# Side-chain swaps in an antibody Fv against a HicA toxin

Target, an addiction module toxin of the HicA family: MAKARQVRAALERDGWRLVRQTGSHRLYRKGEMTAVFAFHDREDIGRPMMARIARQFGYTLEELRRMV

Starting Fv: VH: QVQLVQSGAEVKKPGSSVKVSCKASGGTSKIYIVSWVRQAPGQGLEWMGWINANVRRANYAQKFQGRVIITADESSNTAYMELNSLKSEDTAVYYCAKSTDPSDDFSAYDDDIGLDIWGQGTMVTVSS VL: DIVLTQTPLSLPVSLGDQASISCRSSQSLVDSKGNIYLHWYLQKPGQSPKLLIYKASNRFSGVPDRFSGSGSGTDFTLKISRVEAEDLGVYFCSQEYEGPYATFGAGTKLELK

Modelled complex:
């Protein structure tokens, strides 16, 4: 179980940059690639939600788990 | 308003390959995540895999690993599914499907509502 | 692997009947925050599947209110309060608990007696 902030930090370490935010929804960019996800900063991120984040940013669940 | 339009029916011989296209039209955003599902005659639905077109990363069901290639072309807003080494049991209707993209409605993305947009299906018949 | 078991596989009805279809999961489809990862689809003869109910109980846009979904954990039910001719076809439940892959139940064929 990871915090939303930890997952965001892992994505940023892998080159994703926050470009735009509307409420909880955040648009990230890495080179030409973009991804959107709604983060609630204090939430715990379980396996189902981790898998959804991985899908949106282009990782396997295991890859994203190792990055966090 | 997004519609998925698939390529037409195909008849193939065993051992050959088929490549089915799935073009998104309508709406204002690019293809993002597209899934492929097949249905053998008189049978249920079988998940094959998906692609995240923004990062060009595909994931495949283990049953199809090594035989299926899912790709996307951003310039034409089209996803493709190629199935190799065809066998008679690959005779099926092949569907592409997606949920509402975050790039279509930025504020609504994390709503996981399943597959709400389906292509019309492509019949692939494999016979000698 | 999450297995979905639908019952019955065939459900003969008369128009106007109430219909009830069960979907049982081999493991819970509810996370610690209460999110439910089960959906229902209808495939009419000769057509693509169409989304009916998402997250166990939410009707998708344009779906008549005679359709209702319920359940949590491993046991889920789809009900049709008064079957109409346009409701005939095959109903599938689907789960996406740990994407990226869904699995589907075998389907329940709703057909006239």
């Amino acid at each position: 179980m990871a915090k939303a902030r930890q997952v965001r930090a892992a994505l940023e370490r892998d080159g994703w940059r926050l470009v735009r935010q509307t409420g909880s929804h955040r648009l990230y960019r890495k080179g030409e690639m973009t991804a959107v996800f709604a983060f609630h900063d204090r939430e715990d991120i379980g396996r189902p939600m981790m898998a959804r984040i991985a899908r949106q940013f282009g990782y396997t669940l295991e890859e994203l788990r190792r990055m966090v | 308003q997004v519609q998925l339009v698939q390529s037409g029916a195909e008849v193939k011989k065993p051992g050959s390959s088929v490549k089915v296209s799935c073009k998104a039209s309508g709406g204002t955003s690019k293809i993002y995540i597209v899934s492929w599902v097949r249905q053998a005659p008189g049978q249920g639905l079988e998940w094959m895999g998906w692609i995240n077109a923004n990062v060009r990363r595909a994931n495949y069901a283990q049953k199809f690993q090594g035989r299926v290639i899912i790709t996307a072309d951003e310039s034409s807003n089209t996803a493709y599914m190629e199935l190799n080494s065809l066998k008679s049991e690959d005779t099926a209707v092949y569907y592409c499907a997606k949920s509402t993209d975050p790039s279509d409605d930025f504020s609504a993305y994390d709503d996981d509502i399943g597959l709400d947009i389906w292509g019309q299906g492509t019949m692939v018949t494999v016979s000698s | 692997d999450i297995v979905l078991t639908q019952t019955p596989l065939s459900l003969p009805v008369s128009l106007g009947d109430q219909a009830s279809i069960s979907c049982r999961s081999s493991q819970s489809l509810v996370d610690s925050k209460g999110n439910i990862y089960l959906h229902w689809y209808l495939q009419k003869p000769g057509q693509s599947p169409k989304l009916l109910i998402y997250k166990a109980s939410n009707r998708f846009s344009g779906v008549p209110d005679r359709f209702s979904g319920s359940g949590s954990g491993t046991d889920f039910t789809l009900k049709i309060s008064r079957v109409e001719a346009e409701d005939l076809g095959v109903y599938f439940c689907s789960q996406e608990y740990e994407g990226p892959y869904a699995t589907f139940g075998a389907g329940t064929k709703l057909e006239l007696k």

The site centres on a helical stretch of the target bearing R47, P48, R52, R55 and Q56, whose arginines make it positively charged. Beside it, target H25, M33, T34 and V36 lie on strands.

All structures and binding outcomes here are computed, and none is measured. Numbering runs sequentially along each chain. Each mutant is built from and compared with the parent, the best design so far, and its swaps carry forward only if it becomes the new parent.

## Heavy-chain F106E and D110N, light-chain G99M

Heavy-chain F106 rests against target T22, H25, R26, L27 and V36. Heavy-chain D110 has no steady partner, and light-chain G99 grazes target A51. Is predicted binding preserved, improved or reduced by these swaps?

Result: Preserved. The glutamate retains only target H25, but the asparagine meets target F37 and A38, and the methionine covers target A51, R52 and R55. Gains may offset losses.

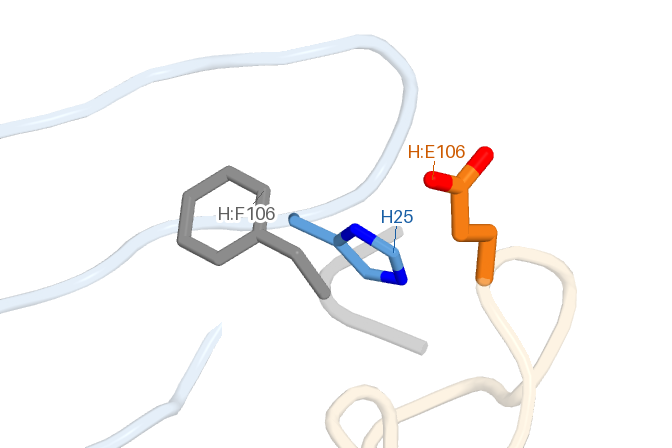
Heavy-chain F106E beside target H25, with the old binder overlaid on the new pose (old side chain gray, new orange, target blue). These views use one predicted model apiece and draw its polar contacts as dashes; the text goes by what most predictions agree on, which may be fewer bonds.

## Heavy-chain Y32F and S107D

Heavy-chain Y32 hydrogen-bonds to target Q56, and heavy-chain S107 brushes target H25. Do these swaps weaken or strengthen the modelled grip?

Result: Neither, it is essentially unchanged. Lacking the hydroxyl, the phenylalanine loses steady contact, while the aspartate only skims target T22 and H25. The tyrosine's hydrogen bonds seem dispensable here.

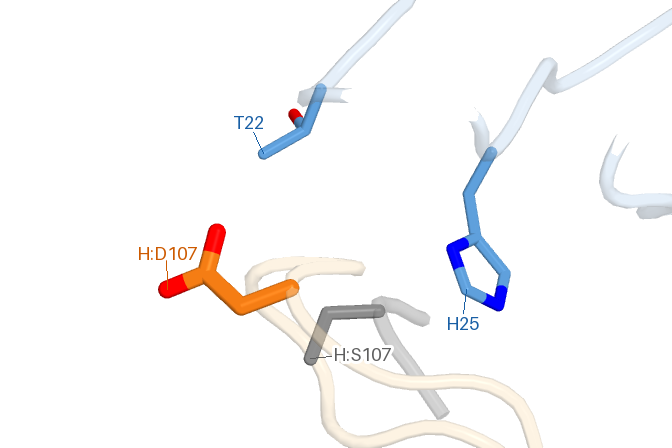
Heavy-chain S107D with target T22 and H25.

## Heavy-chain R57K

Heavy-chain R57 hydrogen-bonds to the target G58 backbone and forms a salt bridge with target E63. Does the lysine mutant lose predicted affinity?

Result: No, it is preserved. Lysine drops the hydrogen bond but keeps the bridge, suggesting that a positive charge suffices.

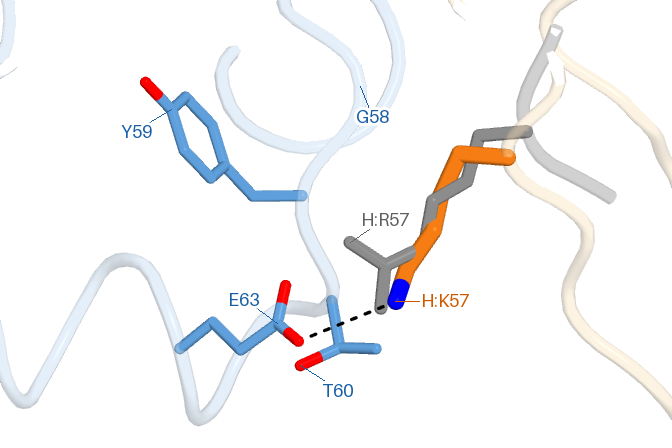
Heavy-chain R57K with target G58, Y59, T60 and E63.

## Heavy-chain I33F

Heavy-chain I33 lies against target R55 and Q56. How does computed binding fare with phenylalanine?

Result: It is preserved. The pose shifts, the ring keeps target Q56, and heavy-chain Y32 lets go of it. Heavy-chain D112 and light-chain P100 pick up target R55, perhaps compensating.

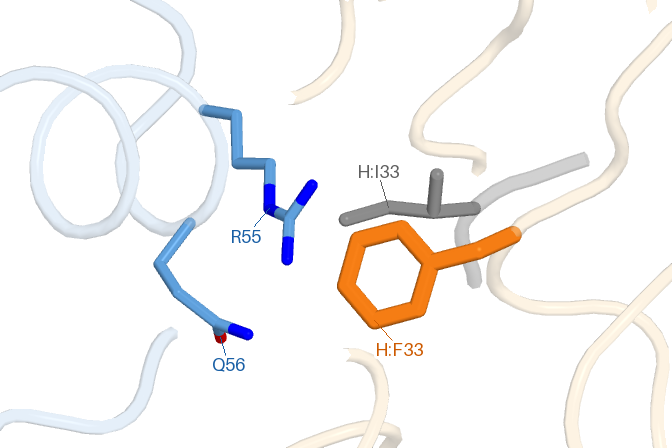
Heavy-chain I33F with target R55 and Q56.

## Heavy-chain V55I

Heavy-chain V55 nestles against target M33 and G58. Does isoleucine weaken or strengthen the predicted grip?

Result: Weakens it. No reliable pose emerges, so crowding by the extra methyl group is only a guess.

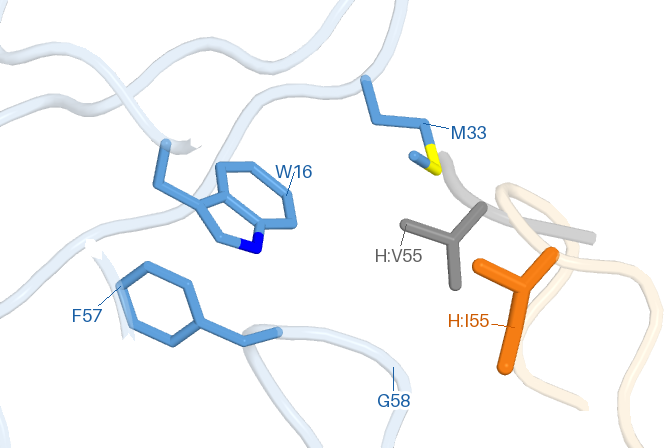
Heavy-chain V55I with target W16, M33, F57 and G58.

## Heavy-chain I33Q and N54S, light-chain Y37D

Heavy-chain I33 contacts target R55 and Q56, heavy-chain N54 hydrogen-bonds to target T34, and light-chain Y37 covers target P48 and R52. Does this mutant lose predicted affinity?

Result: Yes, a great deal, and its pose is uncertain. Replacing two packing side chains with polar ones may be costly, but no single swap can be blamed.

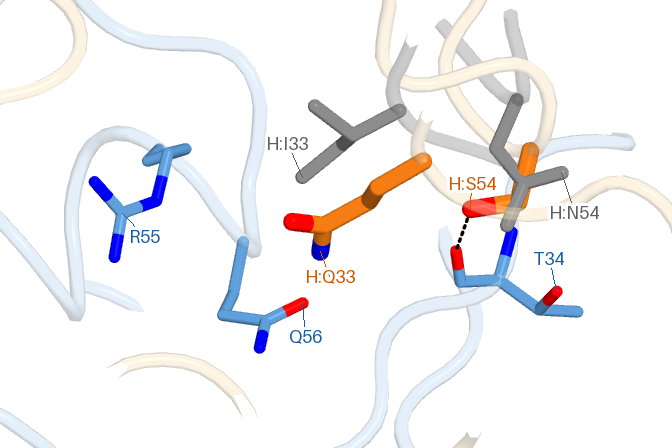
Heavy-chain N54S and I33Q with target T34, R55 and Q56.

## Heavy-chain D104Y and A108S

Heavy-chain D104 has no lasting contact, and heavy-chain A108 grazes target H25. Is modelled binding preserved, improved or reduced?

Result: Improved, and this mutant becomes the parent. In a shifted pose, the tyrosine rests on target H25, the serine has no steady partner, and light-chain P100 reaches target R55. Ring-against-ring packing plausibly helps, though neither swap is tested alone.

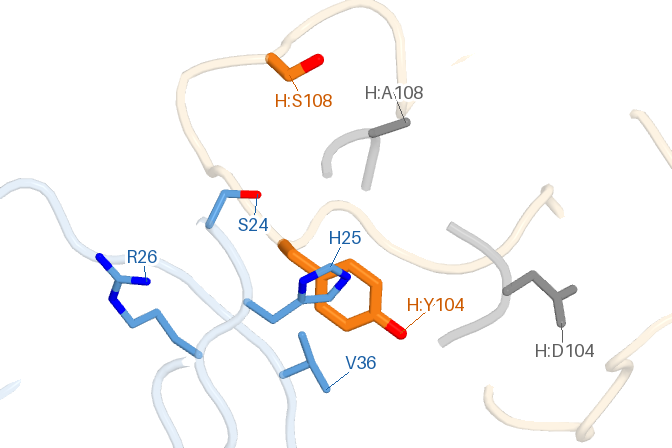
Heavy-chain D104Y and A108S with target S24, H25, R26 and V36, the old binder overlaid on the new pose.

## Heavy-chain F106L, light-chain Y37R

Heavy-chain F106 now sits among target F37, A38, E43, I45 and M49, while light-chain Y37 still covers target P48 and R52. Do these swaps weaken or strengthen the computed grip?

Result: They weaken it greatly, leaving no trustworthy pose. Leucine may fill the largely hydrophobic patch poorly, and the new arginine may repel target R52.

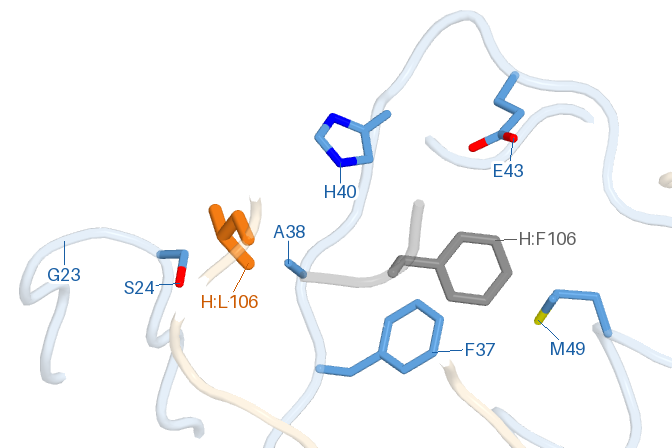
Heavy-chain F106L, overlaid on the parent's pose, with target F37, A38, E43 and M49.

## Heavy-chain S99N

Heavy-chain S99 makes no steady contact with the target. Does the asparagine mutant lose predicted affinity?

Result: No, it gains, and becomes the parent. The asparagine just reaches target R55, heavy-chain D112 adds a salt bridge to that arginine, and heavy-chain Y109 meets target M49. The benefit may be indirect, through positioning of the CDR-H3 loop.

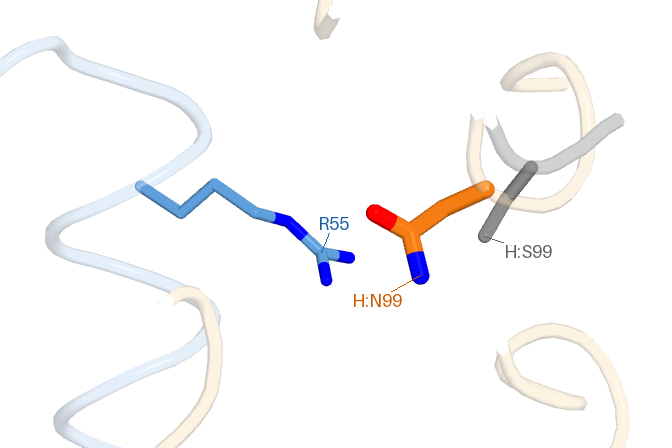
Heavy-chain S99N with target R55.

## Light-chain E98D and A102I

Light-chain E98 forms a salt bridge with target R47 and lies along it and target L61. Light-chain A102 has no steady partner. Is predicted binding preserved, improved or reduced?

Result: Reduced. The aspartate keeps the bridge without the packing, and the isoleucine finds no partner. Light-chain E96 and Y97 lose their backbone hydrogen bonds to target R52, so the shorter acid may pull the loop out of place.

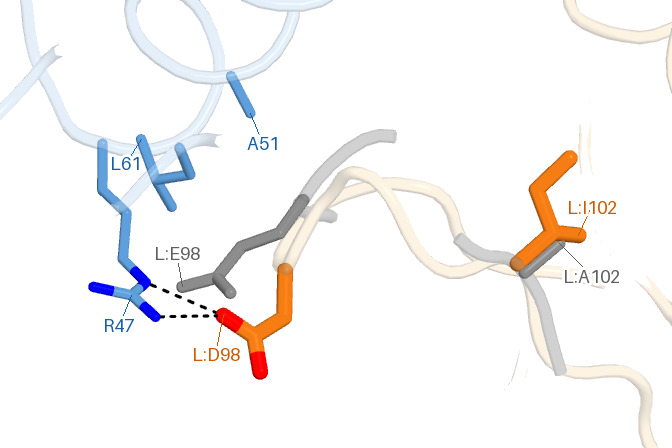
Light-chain E98D and A102I with target R47, A51 and L61.

## Heavy-chain W50Q and N54K, light-chain K33Y

Heavy-chain W50 leans on target R55, and heavy-chain N54 hydrogen-bonds to target T34. Light-chain K33 pairs with target E43 and the target D44 backbone. Does the modelled grip weaken or strengthen?

Result: It weakens sharply, with no dependable pose. Lost aromatic packing, a lost salt bridge or a poorly fitting lysine could each contribute.

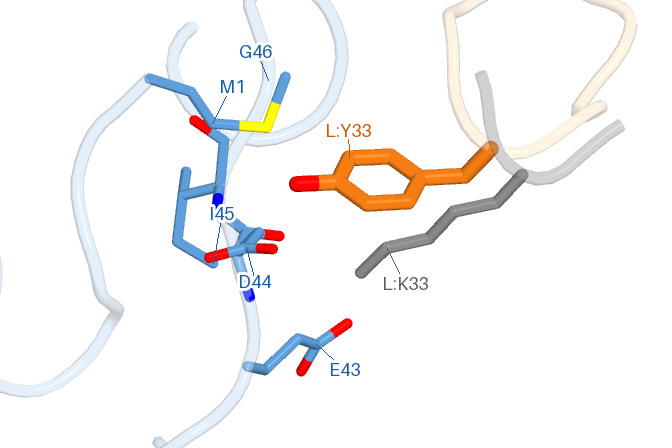
Light-chain K33Y, overlaid on the parent's pose, with target E43, D44 and I45.

## Heavy-chain S103D and D105Y, light-chain G99A

Heavy-chain S103 skims target V36, heavy-chain D105 rests on target S24, and light-chain G99 brushes target A51 and R52. Does this mutant lose computed affinity?

Result: No, it gains, and becomes the parent. The heavy-chain positions keep their partners, the alanine settles against target R52, and light-chain E98 adds target A51. Closer packing may explain the gain, but the credit cannot be divided.

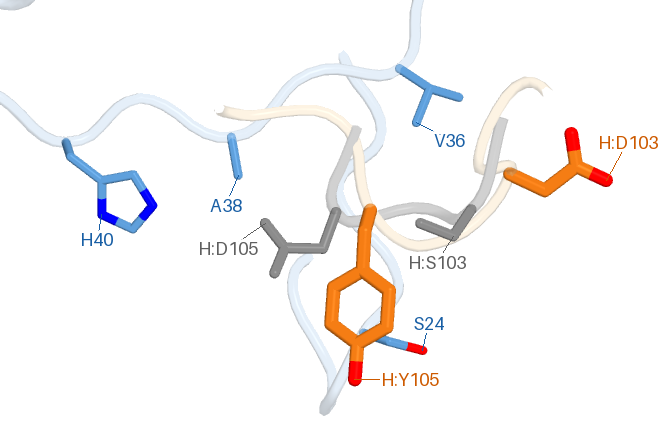
Heavy-chain D105Y and S103D with target S24, V36, A38 and H40.

## Heavy-chain Y104R and D112N

Heavy-chain Y104 lies against target H25, and heavy-chain D112 forms salt bridges with target R52 and R55. Is predicted binding preserved, improved or reduced?

Result: Greatly reduced. The pose shifts, the new arginine only grazes target R20, and the asparagine scarcely reaches target R52. Removing an acid and adding a base probably both suit this arginine-rich surface poorly.

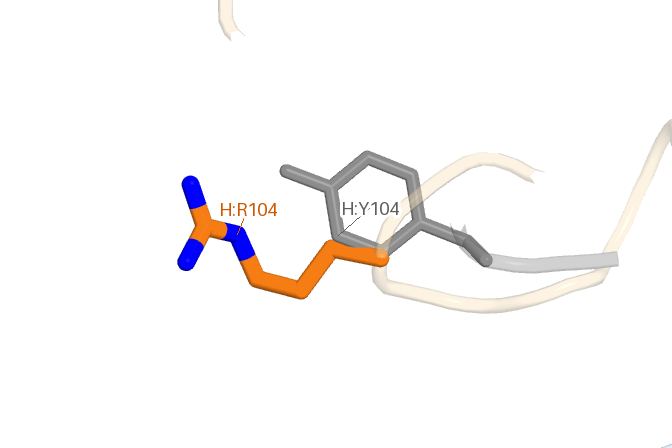
Heavy-chain Y104R, the old binder overlaid on the new pose, with no target residue near enough to draw.

## Light-chain E98D

Light-chain E98 spans target R47, A51 and L61, with a salt bridge to the arginine. Does aspartate alone weaken or strengthen the expected grip?

Result: Weakens it. The contacts with target R47 survive, but those with target A51 and L61 go, as does a backbone hydrogen bond between heavy-chain F106 and target A38. Since charge is unchanged, length appears to matter.

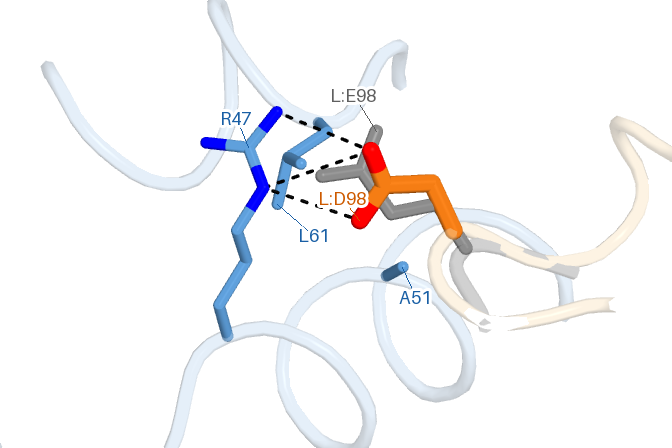
Light-chain E98D with target R47, A51 and L61.

## Heavy-chain P102Y, light-chain E98D and A102I

Heavy-chain P102 brushes target V36, light-chain E98 spans target R47, A51 and L61, and light-chain A102 lacks a partner. Does this mutant lose predicted affinity?

Result: Yes. The tyrosine hydrogen-bonds to target R55 and, through its backbone, target Q56, but heavy-chain D112 loses its bridge to target R55. The isoleucine stays unengaged, and the new aspartate keeps only its salt bridge, so the shortened acid is again a likely cost.

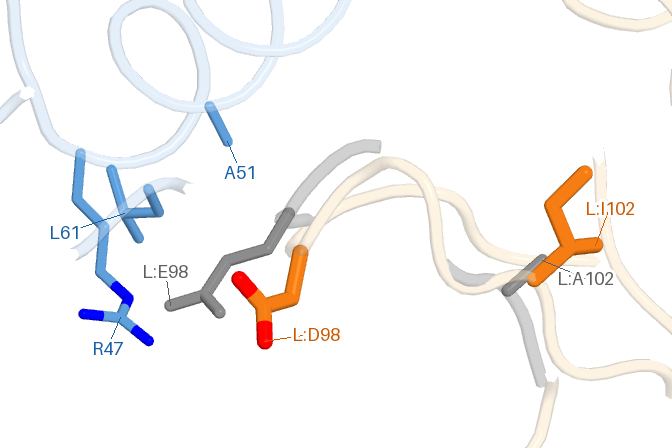
Light-chain E98D and A102I with target R47, A51 and L61.

## Heavy-chain N54Q and Y105H, light-chain E98G

Heavy-chain N54 hydrogen-bonds to the side chain and backbone of target T34. Heavy-chain Y105 rests on target S24, and light-chain E98 bridges to target R47. Is computed binding preserved, improved or reduced?

Result: Reduced. The glutamine loses the backbone bond, the histidine merely skims target H25, V36 and A38, and the glycine holds nothing. Any of these losses could contribute.

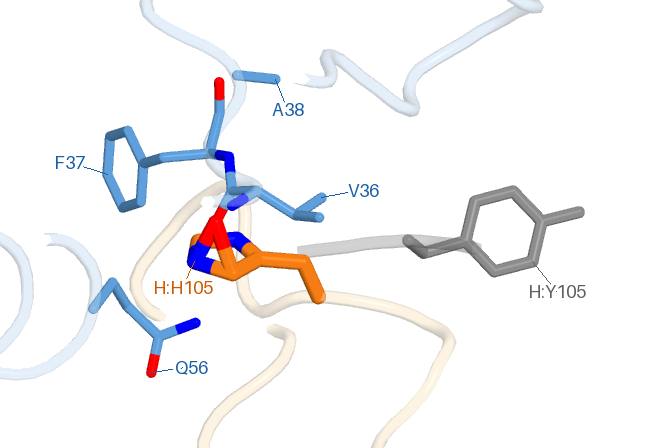
Heavy-chain Y105H with target V36, F37, A38 and Q56, the old binder overlaid on the new pose.

## Heavy-chain P102Y, light-chain P100Q

Heavy-chain P102 grazes target V36, and light-chain P100 sits against target R55. Does replacing both prolines weaken or strengthen the modelled grip?

Result: Neither. The tyrosine engages target R55 and Q56, the glutamine hydrogen-bonds to the target A51 backbone, and heavy-chain S108 gains target F37, A38 and H40. These additions may balance reduced packing by light-chain E98 and the lost bridge from heavy-chain D112 to target R55.

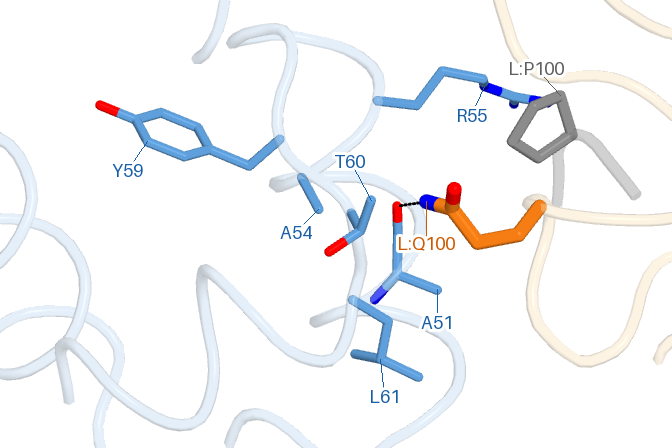
Light-chain P100Q with target A51, A54, R55 and L61.

## Heavy-chain V55L and D112W, light-chain P100D

Heavy-chain V55 touches target W16 and M33, heavy-chain D112 bridges to target R52 and R55, and light-chain P100 rests on target R55. Does this mutant lose predicted affinity?

Result: Yes, by a wide margin. The leucine adds target F57, the tryptophan lies on both arginines without pairing their charges, and the new aspartate only brushes target A51 and L61. The missing salt bridges are a likely cause, though the swaps are not separated.

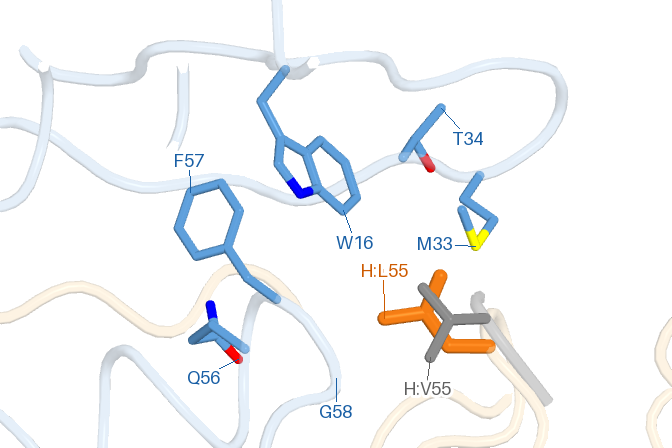
Heavy-chain V55L with target W16, M33, F57 and G58.

## The best design and what this target wants

The best design carries heavy-chain S99N, S103D, D104Y, D105Y and A108S with light-chain G99A, and is predicted to bind far better than the starting Fv.

Its sequence: VH: QVQLVQSGAEVKKPGSSVKVSCKASGGTSKIYIVSWVRQAPGQGLEWMGWINANVRRANYAQKFQGRVIITADESSNTAYMELNSLKSEDTAVYYCAKNTDPDYYFSSYDDDIGLDIWGQGTMVTVSS VL: DIVLTQTPLSLPVSLGDQASISCRSSQSLVDSKGNIYLHWYLQKPGQSPKLLIYKASNRFSGVPDRFSGSGSGTDFTLKISRVEAEDLGVYFCSQEYEAPYATFGAGTKLELK

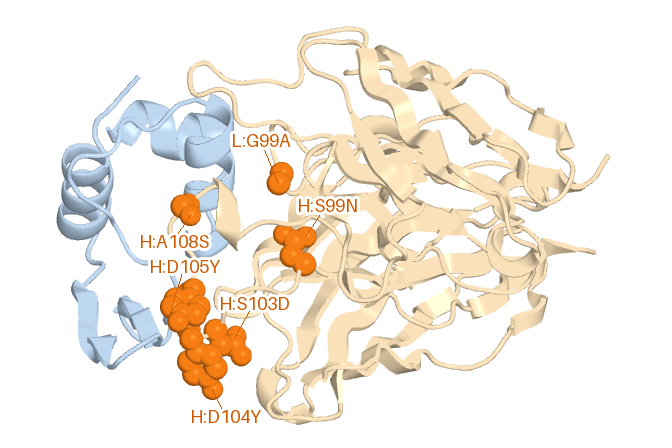
The final complex, target pale blue and binder pale orange, with side chains that differ from the start as orange spheres.

The predictions favor well-placed acids facing the target's helical arginines: aspartate at heavy-chain 112 for target R52 and R55, and glutamate at light-chain 98, long enough to pair with target R47 while reaching target A51 and L61. Asparagine at heavy-chain 99 helps on its own, apparently by supporting the bridge to target R55.

Around these charges, the favored designs place aromatic rings: heavy-chain W50 on target R55, light-chain Y37 on target P48 and R52, heavy-chain F106 on target F37 and M49, and heavy-chain Y104 and Y105 on target H25 and S24. Heavy-chain N54 supplies hydrogen bonds to target T34. The evidence for these positions, as for heavy-chain 112, comes from combined swaps.

Heavy-chain 57 accepts lysine, and heavy-chain 33 accepts phenylalanine. The predictions argue against shortening light-chain E98, enlarging heavy-chain V55, and combinations that neutralize heavy-chain D112 or put a charge in place of light-chain Y37.